# Substitutions in a minibinder against a STAS domain-containing protein

The target is a STAS domain-containing protein from Amycolatopsis.

Target sequence: MTAGIVAITVPNSGSELPELADWLRGEDQLRGRVQLFDAVVVGVSSTSADVFCRSLFAWLTRCRETRVSLKVKRSGAAEELELDFGAASDADQVLVAVQGFLDQS

Starting binder sequence: SAEVMRILLYLEYLYMIEVKEPSQEIDYLQERLINMLDDGESLEDILKVAKRLRKEINGDPNVPQKVRQAVQDFVTAIEAQIAAN

Computed backbone of the complex, before any changes:
């Protein structure tokens, strides 16, 4: 099982992060792996990345003008993946990028 | 335990944002610990690996004090959970 973490920030606004954390905790596959610090931090695997990305885009669609910054760290590697996107971005491309990055373990 | 996982995720997050030259051994040990917690391995086995992680962090000059404190808090949290049964 490949594991990693995603740190999610909202540039220019931190007030949306508690709502995002609560939103993501609604997903059974993410329960217990979502923590709110000065970012929303989610423990993910290649199998839960689909649920994570779909839920994140549903939240973004609800919050129409919000963009997020993702920093993804794969276990056992020094590299990080950094992505910045919003509701208008291609959800499938983001998912492929995150899953592909996690699968390189 | 949910509290142990929360503290581990905080440690990993701090390490990500505070350490510019991450160690592959430290990254490996953090991932191993996440997997051990997810798989329900014993807290005694988790503690052994957590102490190894603490040793690696304390021995790395690139790691600032707040990360060193976070790994100590992680070890302490595991010890407290073992004592509580």
């Amino acid at each position: 099982m490949t594991a990693g973490i995603v740190a999610i920030t909202v540039p220019n606004s931190g007030s949306e992060l508690p709502e995002l954390a609560d939103w993501l905790r609604g997903e059974d596959q993410l329960r217990g792996r979502v923590q709110l610090f000065d970012a929303v931090v989610v423990g993910v695997s290649s199998t839960s990345a689909d649920v994570f990305c779909r839920s994140l885009f549903a939240w973004l669609t609800r919050c129409r003008e919000t963009r997020v910054s993702l920093k993804v760290k794969r276990s056992g590697a020094a590299e990080e993946l950094e992505l910045d996107f919003g509701a208008a971005s291609d959800a499938d491309q983001v998912l492929v990028a995150v899953q592909g990055f996690l699968d390189q373990s | 335990s949910a509290e142990v996982m929360r503290i581990l995720l905080y440690l990993e997050y701090l390490y990500m944002i505070e350490v510019k030259e991450p160690s592959q051994e430290i990254d490996y040990l953090q991932e191993r610990l996440i997997n051990m917690l997810d798989d329900g391995e014993s807290l005694e086995d988790i503690l052994k690996v957590a102490k190894r992680l603490r040793k690696e962090i304390n021995g790395d000059p690139n790691v600032p004090q707040k990360v060193r404190q976070a790994v100590q808090d992680f070890v302490t949290a595991i010890e407290a959970q073992i004592a509580a049964n």

All structures and outcomes below are computed predictions, not laboratory measurements.

## Round 1. Glu31

With alanine in place of the binder's Glu31, the complex is predicted to be more stable. This helix 2 position keeps its contact with target Ser75 and gives up target Ala3. A small, uncharged side chain may sit more easily against this loop. The variant becomes the reference, the best design so far, on which subsequent substitutions are made.

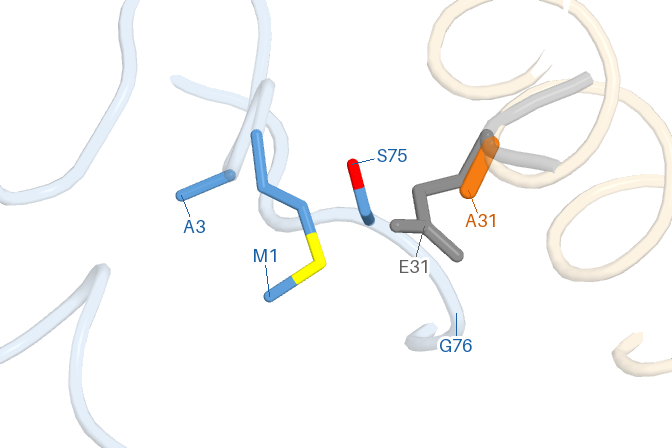
Alanine (orange) in place of Glu31 (gray), with target Met1, Ala3, Ser75 and Gly76 in blue. These views use one predicted model apiece and draw its polar contacts as dashes; the discussion ignores those that don't recur across predictions.

## Round 2. Tyr10

The variant with threonine in place of Tyr10 looks, as modelled, like a worse binder than the reference. Both side chains meet target Phe37 from helix 1, but threonine presumably covers less of that ring than an aromatic partner does.

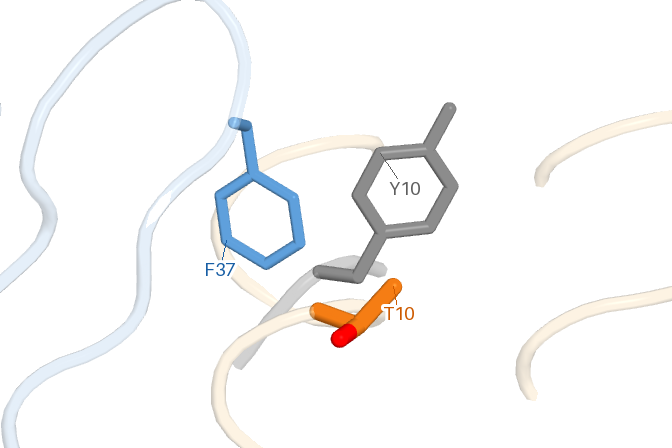
Threonine in place of Tyr10, with target Phe37.

## Round 3. Tyr13

According to the prediction, phenylalanine in place of Tyr13 greatly decreases binding. From helix 1, tyrosine nestles among target Ala7, Phe37, Asp38, Ala39 and Val41 and hydrogen-bonds to Asp38. The variant cannot be reliably placed on the target. Phenylalanine lacks only the hydroxyl, which suggests that this hydrogen bond anchors the interface.

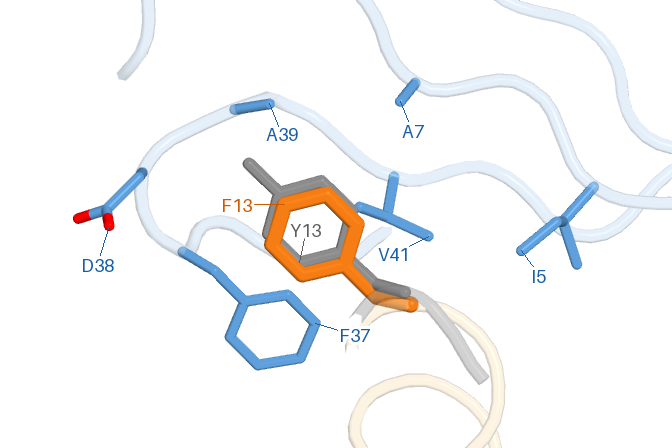
Phenylalanine in place of Tyr13, with target Ala7, Phe37, Asp38 and Val41.

## Round 4. Tyr13 and Asp27

With phenylalanine in place of Tyr13 and glutamine in place of Asp27, predicted binding is severely impaired. In the reference, Asp27 on helix 2 forms a salt bridge with target Lys73. No dependable arrangement emerges for the variant, and the missing tyrosine hydroxyl alone could account for that.

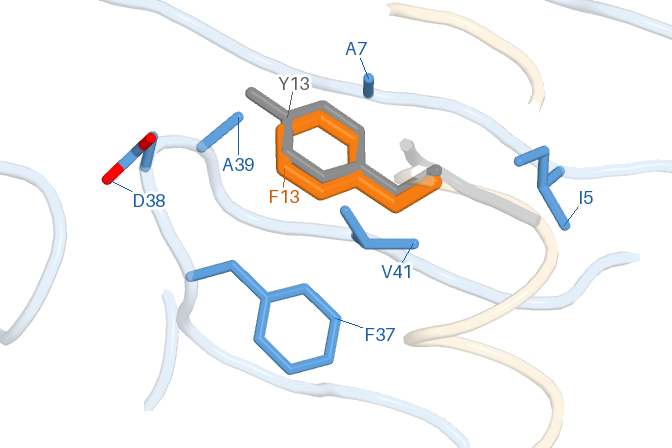
Phenylalanine in place of Tyr13, with target Phe37, Asp38, Ala39 and Val41.

## Round 5. Ala31

Glutamine in place of Ala31 seems unfavorable to predicted binding. Alanine rests against target Ser75, whereas glutamine only grazes it and target Met1 and Ala3. Like the original glutamate, this flexible polar chain may gain too little contact to repay its confinement.

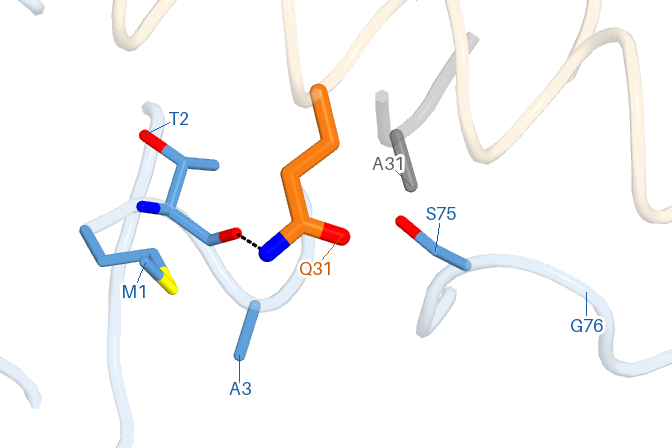
Glutamine in place of Ala31, with target Met1, Ala3 and Ser75.

## Round 6. Tyr13 and Tyr28

The binding prediction for threonine in place of Tyr13 and arginine in place of Tyr28 is a large loss. The model finds no trustworthy complex. Tyr28, on helix 2, only skims target Gly76 in the reference, so removal of the Tyr13 anchor is the likelier cause, although neither substitution is tested alone.

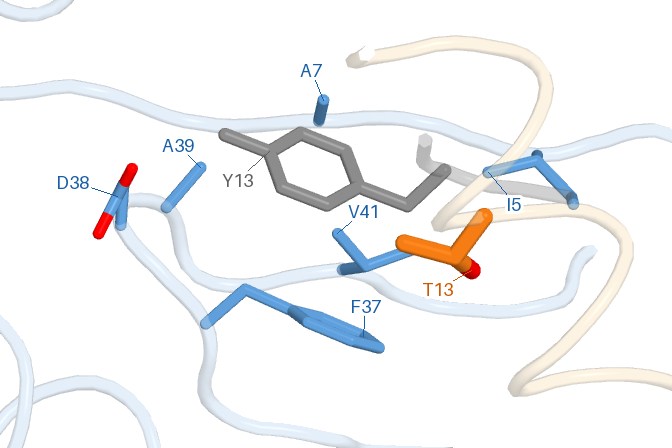
Threonine in place of Tyr13, with target Ala7, Phe37, Asp38 and Val41.

## Round 7. Ala2

If the binder acquires serine in place of Ala2, the complex is expected to be about as stable as before. Neither residue engages the target consistently from this end of helix 1. Alanine is retained.

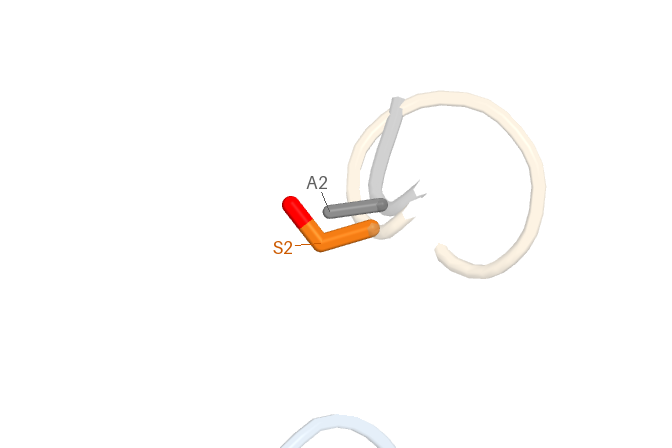
Serine in place of Ala2, with no target residue close enough to draw.

## Round 8. Tyr10 and Asp27

With lysine in place of Tyr10 and tyrosine in place of Asp27, the modelled binder looks worse than the reference. Lys10 still contacts target Phe37. Tyr27 trades the salt bridge for contacts with target Lys73, Ala77 and Ala78 and a hydrogen bond to target Glu80. Losing the ring at position 10 plausibly contributes, but the effects are not separated.

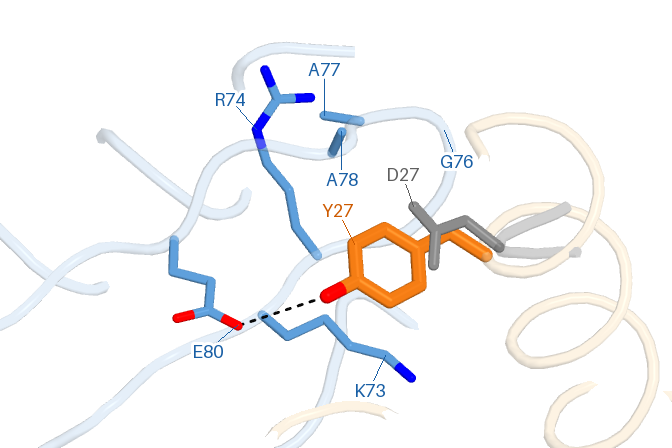
Tyrosine in place of Asp27, with target Lys73, Ala77, Ala78 and Glu80.

## Round 9. Arg6 and Leu9

According to the model, glutamine in place of Arg6 with asparagine in place of Leu9 sharply decreases binding. Both original helix 1 residues lie against target Gln35, and Leu9 also meets target Arg33. The variant's placement is uncertain. Shorter or more polar side chains may cover this patch poorly, though neither substitution can be singled out.

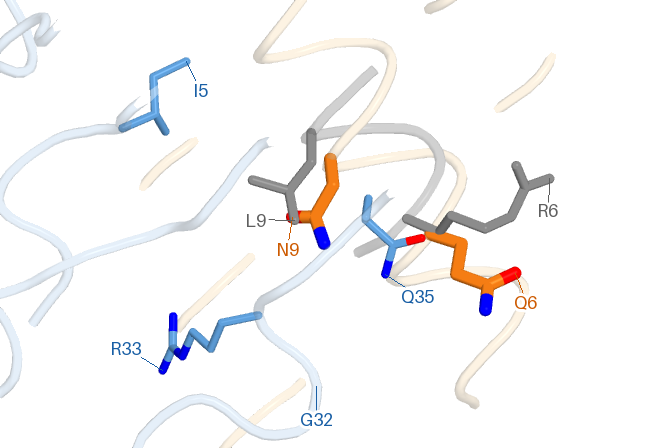
Glutamine in place of Arg6 and asparagine in place of Leu9, with target Arg33 and Gln35.

## Round 10. Ala31

With tyrosine in place of Ala31, predicted binding is essentially unchanged. The ring keeps target Ser75, reaches target Gly4 and Arg74, and hydrogen-bonds to the backbone of target Lys73. These contacts may offset the cost of extra bulk, as glutamine's apparently do not. Alanine stays.

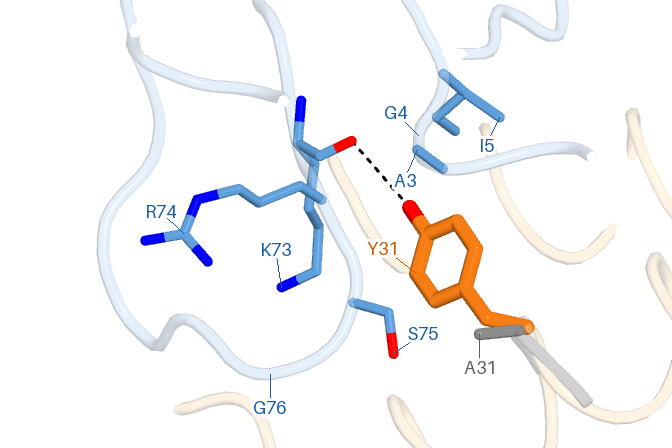
Tyrosine in place of Ala31, with target Gly4, Lys73, Arg74 and Ser75.

## Round 11. Asp27

Asparagine in place of Asp27 seems inconsequential for modelled binding. The salt bridge to target Lys73 gives way to a hydrogen bond with the backbone of target Ala77. Binder Gln30 now hydrogen-bonds to that lysine, perhaps compensating. The reference keeps aspartate.

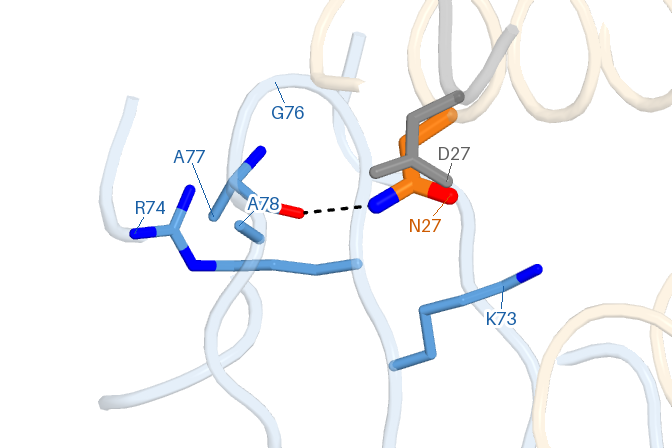
Asparagine in place of Asp27, with target Lys73, Gly76 and Ala77.

## Round 12. Asp27

The binding prediction for alanine in place of Asp27 is no appreciable change. Alanine sits against target Gly76 and Ala77, and binder Gln30 again engages target Lys73. The salt bridge thus appears dispensable, although the reference retains it.

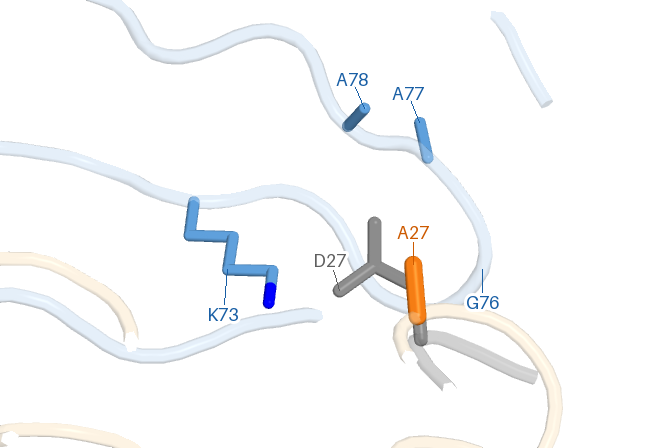
Alanine in place of Asp27, with target Lys73, Gly76 and Ala77.

## Round 13. Tyr10

If the binder acquires serine in place of Tyr10, the complex is expected to be less stable. Serine hydrogen-bonds to target Gln35 but no longer reaches target Phe37. The polar contact apparently cannot replace the packing between two rings.

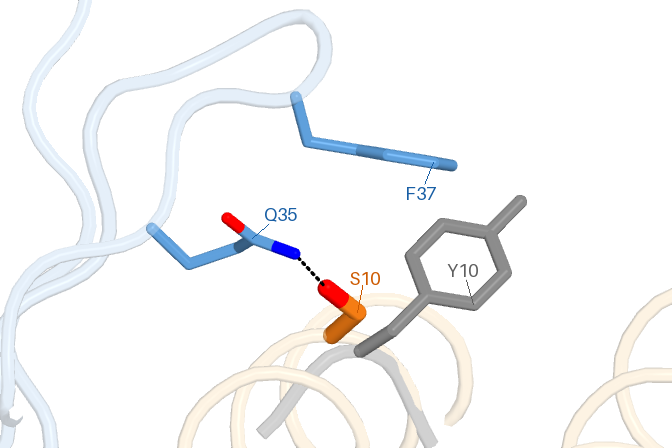
Serine in place of Tyr10, with target Gln35 and Phe37.

## Round 14. Arg6 and Met16

With serine in place of Arg6 and phenylalanine in place of Met16, the modelled binder looks weaker than the reference. Ser6 still meets target Gln35 and hydrogen-bonds to it. Met16, on helix 1, contacts target Ile5, Ala7 and Lys71, whereas phenylalanine keeps Lys71 and shifts to target Val72, Lys73 and Glu80. Leaving the nonpolar patch may be costly, but either substitution could be responsible.

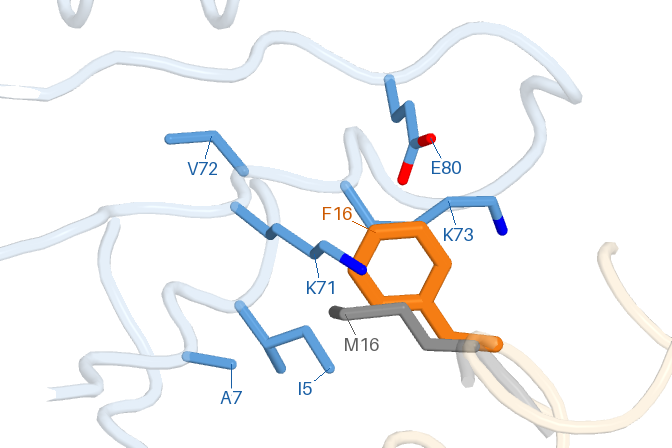
Phenylalanine in place of Met16, with target Ile5, Ala7, Lys71 and Lys73.

## Round 15. Tyr10

According to the model, tryptophan in place of Tyr10 leaves binding about the same. It preserves the contact with target Phe37, and comparison with threonine and serine suggests that a broad aromatic face is what matters. Tyrosine is kept.

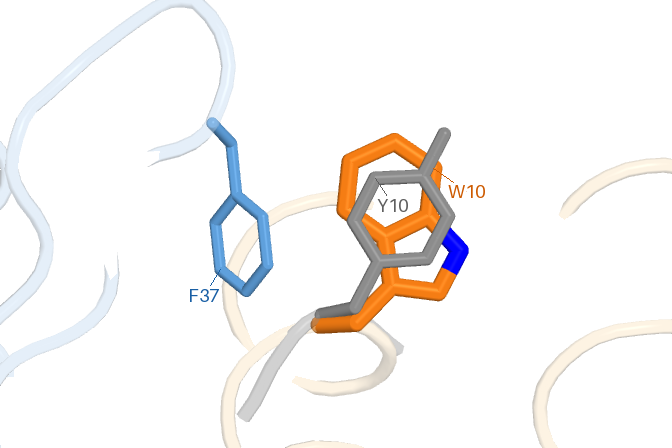
Tryptophan in place of Tyr10, with target Phe37.

## Round 16. Met16

With histidine in place of Met16, predicted binding is strongly impaired. No reliable bound structure results. Flexible, nonpolar methionine probably conforms to target Ile5, Ala7 and the hydrocarbon stem of Lys71 in a way a rigid polar ring cannot.

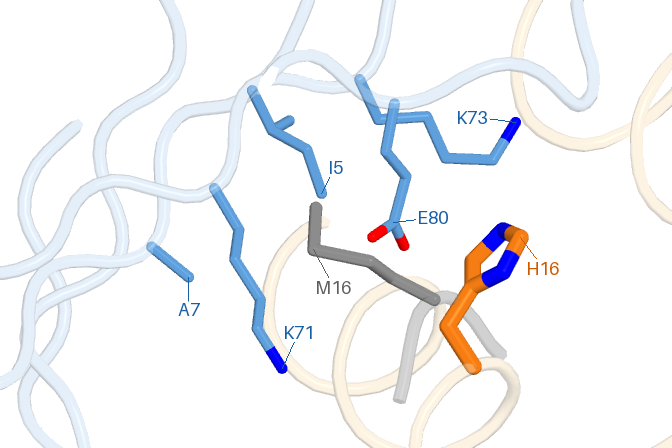
Histidine in place of Met16, with target Ile5, Ala7 and Lys71.

## Round 17. Tyr28 and Ile34

Together, glutamine in place of Tyr28 and alanine in place of Ile34 seem highly favorable to predicted binding. Both helix 2 positions remain marginal: 28 still skims target Gly76, while 34 brushes target Thr2 instead of Ile5. Elsewhere, binder Glu12 and Met16 regain target Ile5 and Lys73, respectively, and binder Leu9 loses target Arg33. Less bulk may let the helices settle better, though neither substitution is isolated. Both enter the reference.

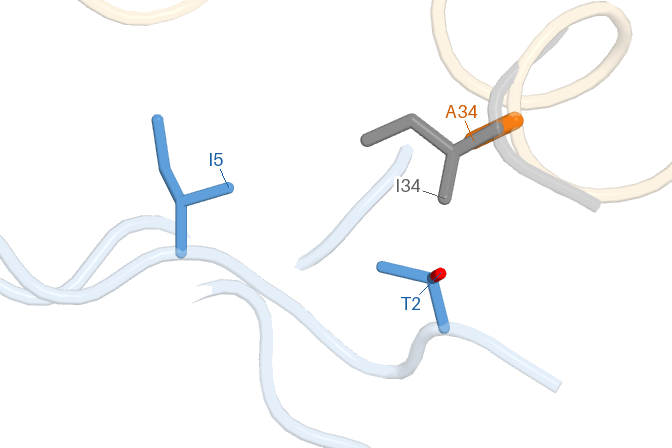
Alanine in place of Ile34, with target Thr2 and Ile5.

## Round 18. Ile7

The binding prediction for alanine in place of Ile7 is a gain. Neither residue makes lasting target contact from helix 1, so the effect is presumably indirect. Binder Arg6 now reaches target Phe37, binder Leu9 recovers target Arg33, and binder Ala34 settles against target Thr2. This variant becomes the reference.

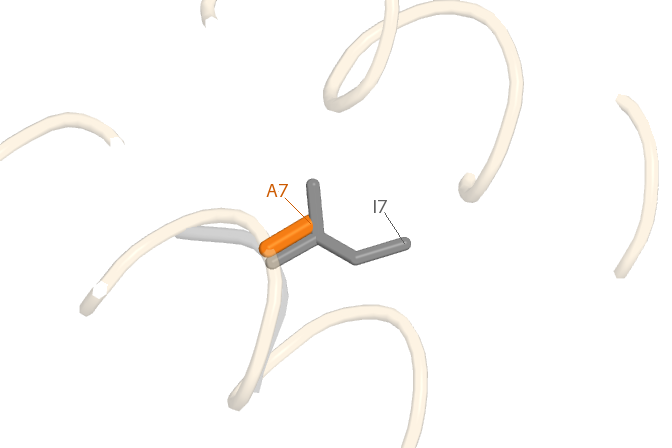
Alanine in place of Ile7, with no target residue close enough to draw.

## Round 19. Asp27 and Asn35

If the binder acquires tyrosine in place of Asp27 and arginine in place of Asn35, the complex is expected to be far less stable. Tyr27 lies along target Lys73 and Gly76 to Ala78 without the salt bridge. Further along helix 2, Arg35 scarcely reaches target Met1, against which asparagine rests, and binder Pro22 and Ala34 lose target Ala78 and Thr2. Since the bridge appears dispensable in earlier rounds, added bulk at either position may be responsible. The reference stands.

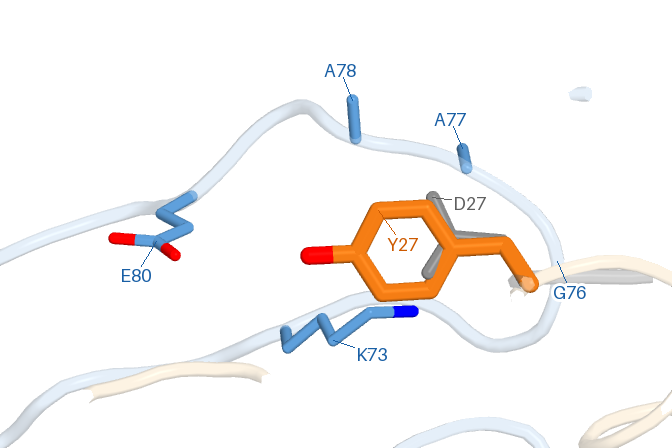
Tyrosine in place of Asp27, with target Lys73, Gly76, Ala77 and Ala78.

## Final design and target preferences

The best design comes from round 18 and is predicted to bind far better than the start. It carries alanine in place of Ile7, Glu31 and Ile34, and glutamine in place of Tyr28.

Final binder sequence: SAEVMRALLYLEYLYMIEVKEPSQEIDQLQARLANMLDDGESLEDILKVAKRLRKEINGDPNVPQKVRQAVQDFVTAIEAQIAAN

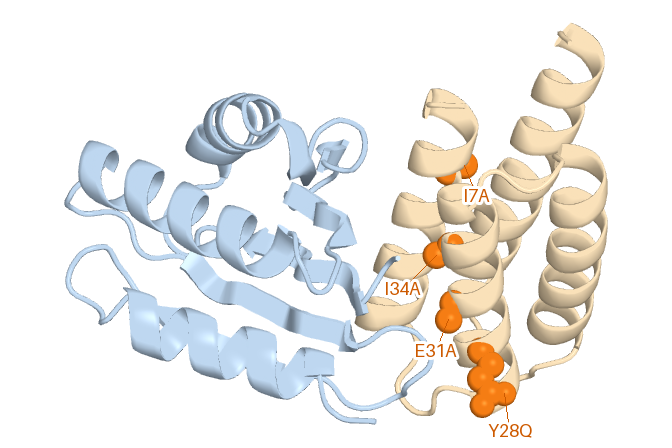
The final complex, with the target pale blue, the binder pale orange and side chains that differ from the start as orange spheres.

The predictions favor an interface carried by binder helix 1. They call for tyrosine at 13 to hydrogen-bond with target Asp38, an aromatic ring at 10 against target Phe37, and flexible, nonpolar methionine at 16 beside target Ile5 and Lys71. Binder Arg6 and Leu9, changed only in combinations, appear worth keeping over target Gln35 and Arg33.

Elsewhere they favor modest bulk: alanine at 7 and 31, and glutamine at 28 paired with alanine at 34. Position 31 also tolerates tyrosine, and 27 accepts aspartate, asparagine or alanine. They disfavor removing the hydroxyl at 13, small polar residues at 10, histidine at 16, glutamate or glutamine at 31, and tyrosine at 27 combined with arginine at 35.